# A minibinder against the bulb-type lectin domain of At5g24080

A phenylalanine on one strand of the target lies against the binder's helices, at the heart of a hydrophobic patch. Nearby, another target strand pairs with a short strand of the binder. The target is the bulb-type lectin domain of At5g24080, a G-type lectin S-receptor-like serine/threonine-protein kinase from Arabidopsis thaliana, and its partner is an 87-residue minibinder.

Target sequence: IGLGSKLKASEPNRAWVSANGTFAIGFTRFKPTDRFLLSIWFAQLPGDPTIVWSPNRNSPVTKEAVLELEATGNLVLSDQNTVVWTSNTSNHGVESAVMSESGNFLLLGTEVTAGPTIWQ

Starting binder: MSFELKEYLVNILKKKPIDEKFKEELRKLSTEDLRELLVELVARADPNPENEKNGVIAVGPGGKGKRLSPYQQEAIKVIMSIIQARQ

Computed backbone of the complex, before any changes:
Amino acid sequence: IGLGSKLKASEPNRAWVSANGTFAIGFTRFKPTDRFLLSIWFAQLPGDPTIVWSPNRNSPVTKEAVLELEATGNLVLSDQNTVVWTSNTSNHGVESAVMSESGNFLLLGTEVTAGPTIWQ
Amino acid sequence: MSFELKEYLVNILKKKPIDEKFKEELRKLSTEDLRELLVELVARADPNPENEKNGVIAVGPGGKGKRLSPYQQEAIKVIMSIIQARQ
């Protein structure tokens, strides 16, 4: 996942998925509302998502929300130009990201040189 | 499920392989209890010192630098399989 990559709450079926499909990061609907949570969840289970993490449980977002890995390396959740949450990683050398098989979304400072050993 | 049972199960699932007898015990749990175990197994991942050494920043459950042990990975697969079979 490169700098400038985005996910949109208006497209909740679009998610970044771990190598074996165990986890996904993206937007889950905060039922019964029309609002969304940015979430990491178990992507291979039936029924409602089993969410392992969300930074905005107290501030659900609209369908206009966007998650972006900015060119600075900051991961930003915004809703209609309001910043809701950030990883606070601007200028920490972040160049890419991956959804890991460990259930964490990893921000990477260099390209993987020996192939994908990132599922830790 | 009770806090005591959850602590007991999570501690075992992090550190030991799952035999067939223990799988049968897991099959007795409700789907909601099994989902709770899944979330706890991810949240209680051990620190991964290689992430700090390599400049990797982790976003998500359990804070920075977490990894799942081989036992936790197997436990997650077994529990997911039990839930999937109930569909």

All structures and effects on binding here are computational predictions, not measurements. Each variant is built on the baseline, the best design up to that point.

## The hydrophobic patch and its rim

In V42->D/L68->N, the original valine nestles against target F23, V52 and the central phenylalanine, F42, while the leucine rests on target S102. With these mutations, predicted affinity falls, and neither is kept. Binder D42 loses target F42, and N68 only grazes target S102. A carboxylate among hydrophobic side chains is the likely cost, although position 68 may contribute.

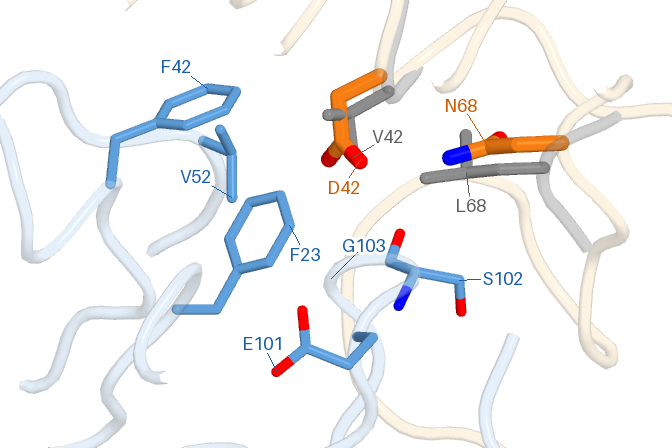
V42->D/L68->N beside target F23, F42, V52 and S102, with old side chains gray, new ones orange and target residues blue. In every panel, a dashed line is a polar contact in that particular model; the discussion ignores those that don't recur across predictions.

N51->E/N54->K/Q84->R alters the rim, where binder N51 skims target L106, N54 has no lasting partner, and Q84 hydrogen-bonds to the backbone of target Q44. The variant is predicted to bind about as well, so the baseline stands. Binder K54 forms a salt bridge with target E111 and E51 meets target L106, but R84 gives up the backbone bond. Gains and losses may cancel.

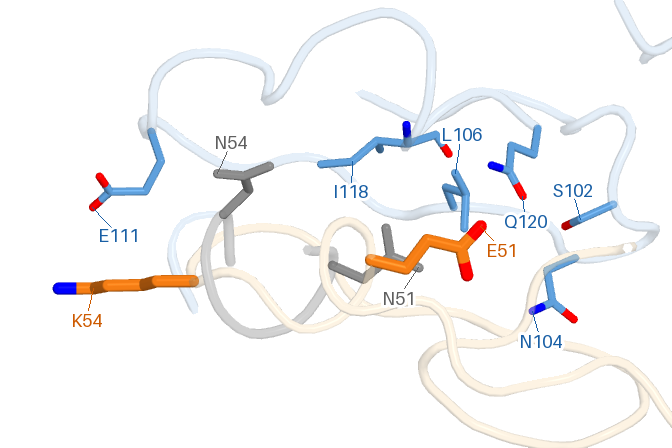
N51->E/N54->K with target L106, E111 and I118.

## The loop after the binder's strand

In P61->G/G65->P/R67->K, only the original proline engages the target, lying against its V52 and W53 and making a backbone hydrogen bond to its N104. Here modelled binding gets better, and the variant becomes the baseline. The new residues merely brush the target, while the backbone of binder L68 gains a hydrogen bond to target S102. Relocating a flexible glycine and a rigid proline may help the loop settle, but no single mutation can take the credit.

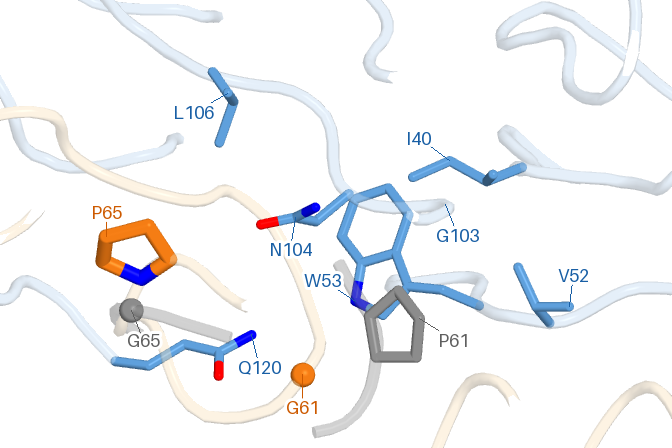
P61->G/G65->P near target V52, W53, N104 and L106.

## The C-terminal helix and the strand's approach

K67->R/M80->Q/Q84->R/R86->Q replaces binder M80, which covers target F42, Q44 and L45, along with the hydrogen-bonding Q84 and two residues making little or no contact. Against the baseline, it is expected to bind equally well and is set aside. Binder Q80 retains only target L45, and R84 leans on target P46. New contacts elsewhere, with target P116 and Q120, may compensate.

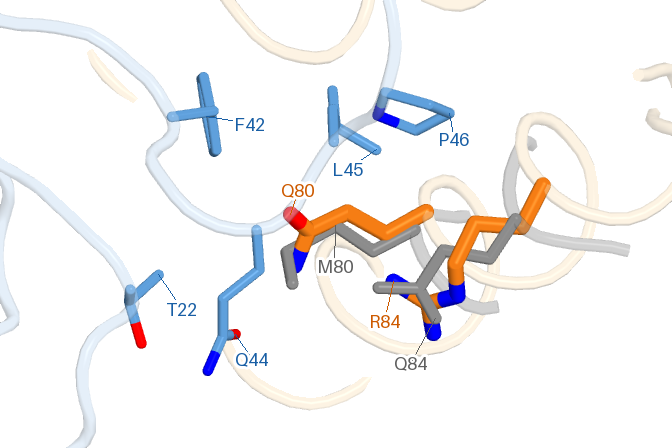
M80->Q/Q84->R with target F42, Q44, L45 and P46.

Of the residues replaced in K15->S/L37->I/G55->P/Q84->R, only Q84 holds the target, through its bond to target Q44. This variant is predicted to bind less tightly and is dropped. Binder P55 reaches target G109, T113, A114 and I118, but V56 and V59 lose their packing against target L106 and F105, respectively. The proline may distort the approach to the strand.

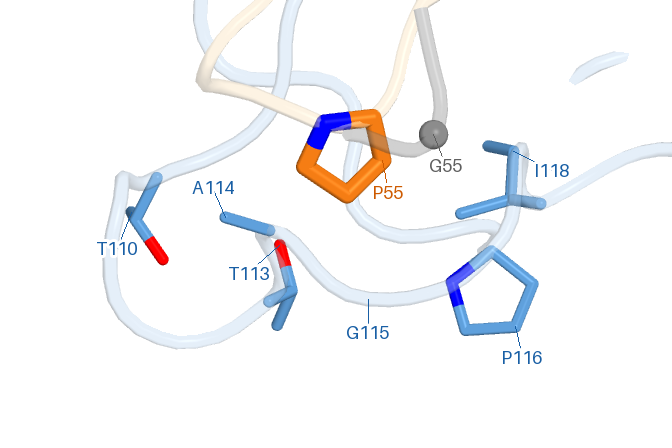
G55->P among target T113, A114 and I118.

V56->I/I57->W/G61->Y/M80->V spans the interface. Binder V56 sits on target L106 and L108, I57 touches target T89 and pairs with L107, G61 grazes target W53, and M80 covers the patch. With these mutations, computed affinity stays where it was, as does the baseline. Binder W57 adds target H92 and Y61 bonds to the backbone of target V52, perhaps offsetting the shorter reach of V80, which keeps only target L45.

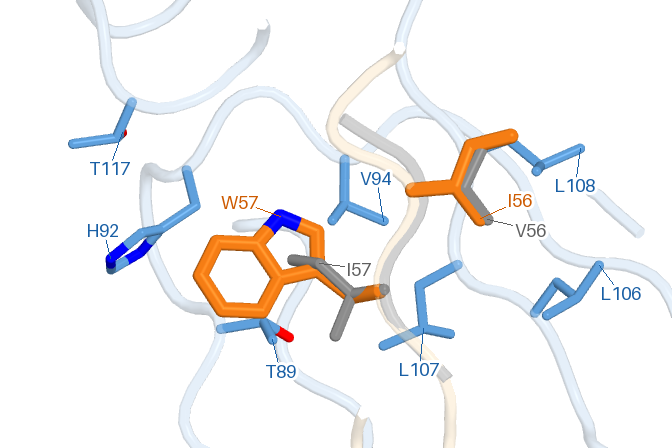
V56->I/I57->W against target T89, H92, L106, L107 and L108.

## The surface at target V52 and W53

In G61->P/S81->E, the glycine lightly touches target W53 and the serine has no stable contact. The variant is predicted to bind worse and is discarded. Binder P61 again lies against target V52 and W53, while L68 loses its hydrogen bond to target S102. These contacts do not clearly explain the decline.

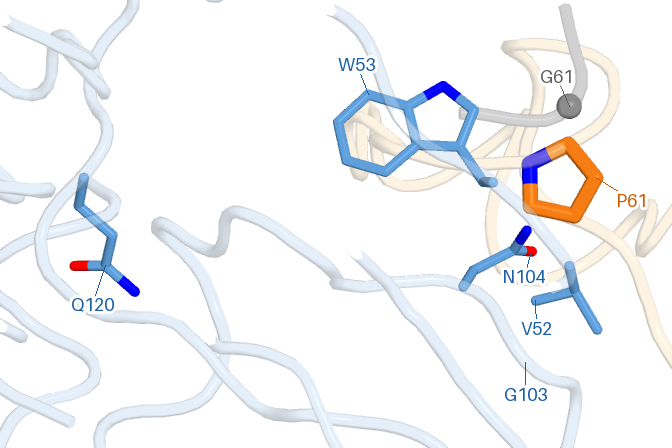
G61->P beside target V52, W53 and N104.

F3->Y/G61->P/Q73->R replaces the same glycine, now alongside two other residues without regular target partners. Modelled binding stays level, and the baseline is retained. The proline brings the same exchange of contacts, and binder R73 brushes target E101 and S102. The differing outcomes suggest that the accompanying mutations matter.

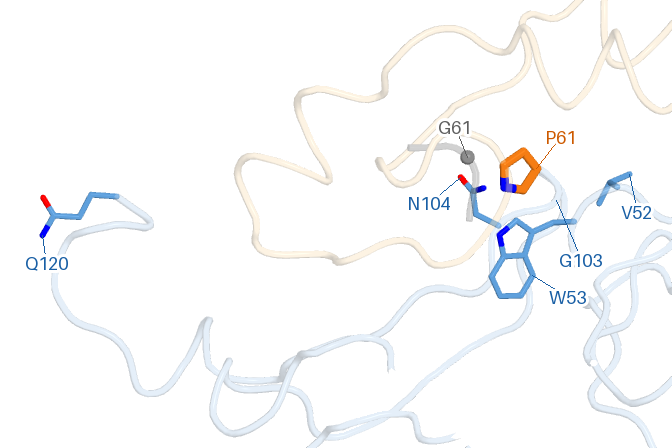
G61->P with target V52, W53 and G103.

## The helical face and the paired strand

N54->K/K66->R/M80->Q/Q84->R changes the unengaged N54, K66 with its backbone bond to target N104, and the helix pair beside target Q44. Relative to the baseline, it is expected to bind equally well and is not adopted. Binder R66 preserves the bond, which needs no particular side chain. Q80 again keeps only target L45, and new strand contacts with target A114, G115 and P116 may make up the difference.

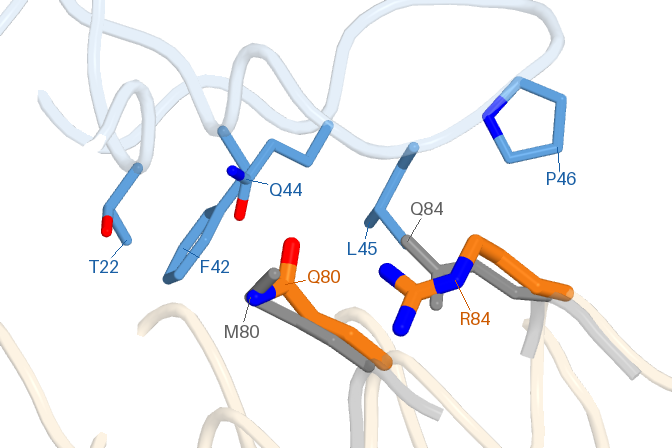
M80->Q/Q84->R near target F42, Q44, L45 and P46.

In A58->S/G62->P/L68->I/M80->I, the alanine rests on target N104, the glycine is free, the leucine holds target S102, and the methionine covers the patch. The variant is predicted to bind less tightly and is left behind. The binder shifts on the target: P62 meets target I118 and W119, S58 leaves target N104, and V56 leaves target L106 and L108. Since other variants tolerate losing M80, a displaced strand is the likelier cause.

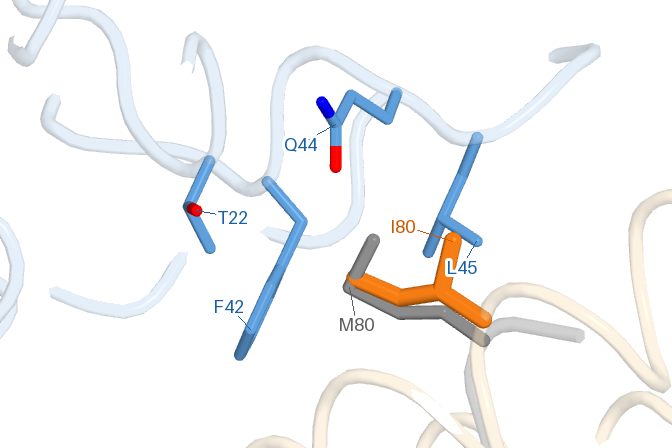
M80->I with target T22, F42, Q44 and L45.

I57->F/V59->I/G62->D alters the free glycine and the residues that pair with the backbone of target L107 and F105. Binder V59 also tucks among target W53, L75 and W85. With these mutations, predicted affinity holds steady, and the baseline remains. The pairing survives, and binder F57 spreads onto target H92, V94, V112 and A114. Extra bulk apparently fits without a net benefit.

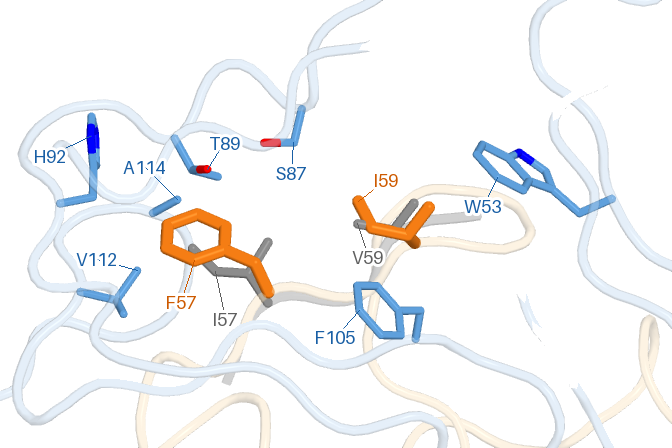
I57->F/V59->I among target W53, T89, H92 and F105.

## The target loop around P46

N51->E/N54->K/G61->P/Q84->R replaces three residues with faint or no contact, plus the glutamine bonded to target Q44. The variant is predicted to bind slightly better and becomes the baseline. Binder P61 covers target V52 and W53, and K64 takes over from K66 in bonding to target N104. Each mutation has appeared before without a gain, so the small benefit probably depends on context.

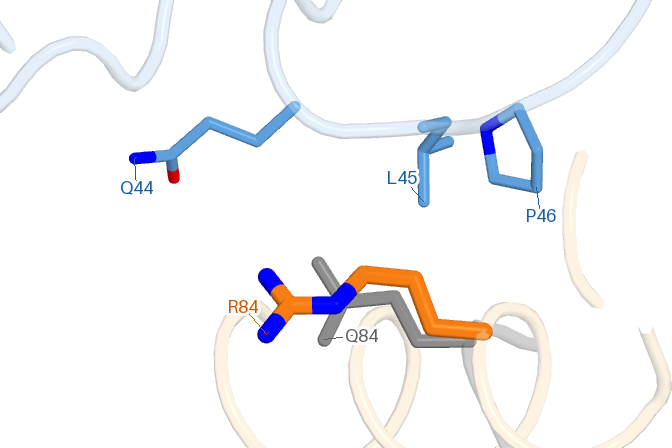
Q84->R beside target Q44, L45 and P46.

In R35->Q/K64->R/L68->Y/Q87->W, the original R35 hydrogen-bonds to the backbone of target P46 and D48. Binder K64, L68 and Q87 meet target N104, S102 and P46, respectively. Computed binding gets far worse, and the variant is rejected. Binder Q35 bonds to target T50 but no longer to the loop backbone, and V39 loses target V52. The loss of arginine's long reach to backbone carbonyls is a plausible cause, though the other mutations may share responsibility.

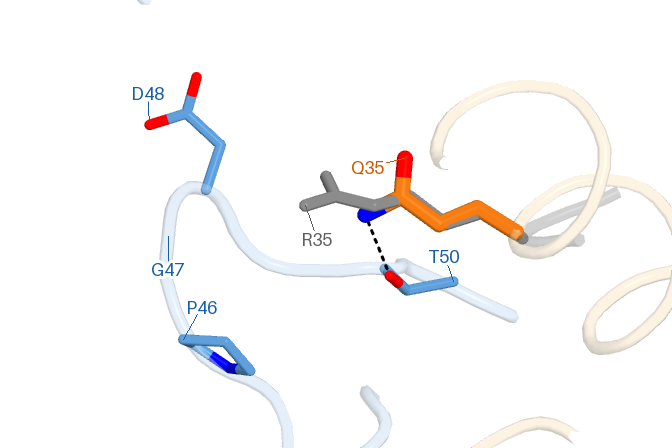
R35->Q with target P46, G47, D48 and T50.

## The strand's flank and the outlying helix

In K54->Y/I57->V/I83->M, binder K54 skims target V112, I57 lies on target T89 and L107, and I83 touches target L45. Compared with the baseline, the variant is expected to bind worse and is not kept. Binder V57 and M83 retain those partners, Y54 settles on target V112, A114 and I118, and V39 again loses target V52. Looser hydrophobic packing is possible, but the contacts give no clear explanation.

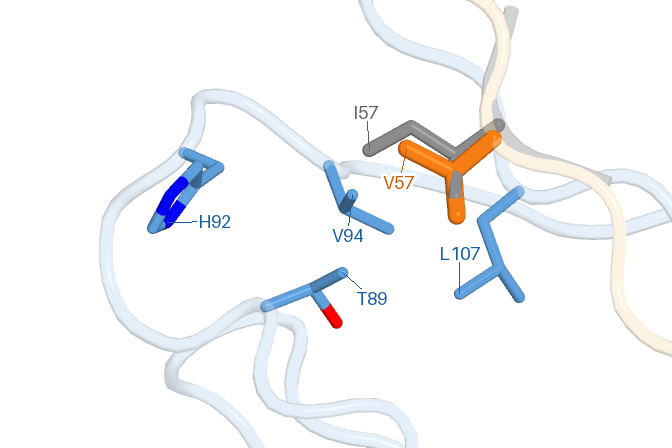
I57->V near target T89, H92, V94 and L107.

F3->Y/K6->M changes two residues of the first helix, neither in sustained contact with the target. This variant is predicted to bind slightly more tightly and is kept. The new side chains also stay clear of the target, so contacts do not explain the gain.

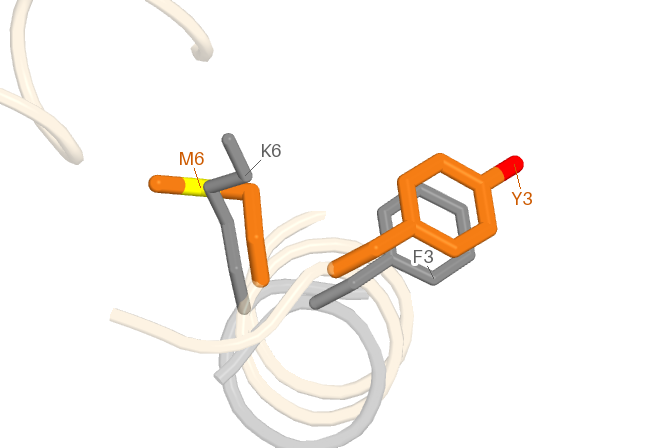
F3->Y/K6->M, with no target residue close enough to show.

## The whole interface

That last variant is the best overall, with a confidently modelled interface and far better predicted binding than the start. It carries F3->Y/K6->M/N51->E/N54->K/G65->P/R67->K/Q84->R, with position 61 back to proline. In this model, binder R84 hydrogen-bonds to the backbone of target Q44.

Final binder: MSYELMEYLVNILKKKPIDEKFKEELRKLSTEDLRELLVELVARADPNPEEEKKGVIAVGPGGKPKKLSPYQQEAIKVIMSIIRARQ

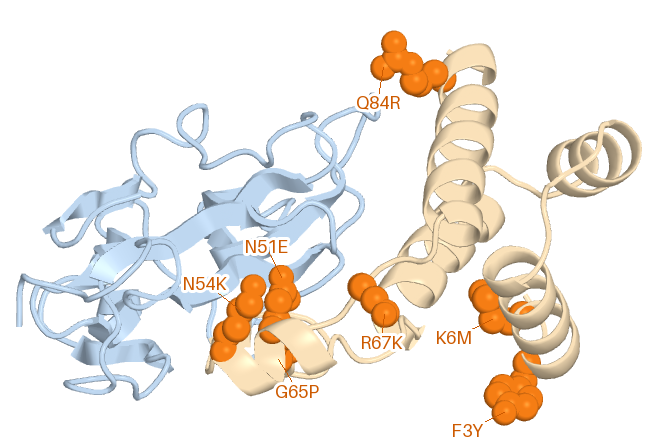
The final complex, with the target pale blue, the binder pale orange and side chains that differ from the start as orange spheres.

## What the target wants from a binder

The predictions favor a hydrophobic helical face beside a paired strand. Binder L38, V39, V42 and I76 supply aliphatic side chains for target F23, F42 and V52, while M80 and I83 cover target L45. Binder I57 and V59 pair with target L107 and F105, and V56 lies over target L106 and L108. Larger hydrophobic residues at binder positions 56, 57 and 59 are tolerated without evident gain. At the edges, the favored designs keep a long arginine at binder position 35 for the target's loop backbone and a leucine at 68 against target S102. Binder positions 61, 80 and 84 are more permissive.

The predictions argue against a charge at binder position 42, a shorter residue at 35, replacement of L68, and prolines at 55 or 62, though each warning rests on mutations made in combination. Added contacts at the rim do not reliably improve predicted binding, so keeping the strand and hydrophobic face seated comes first.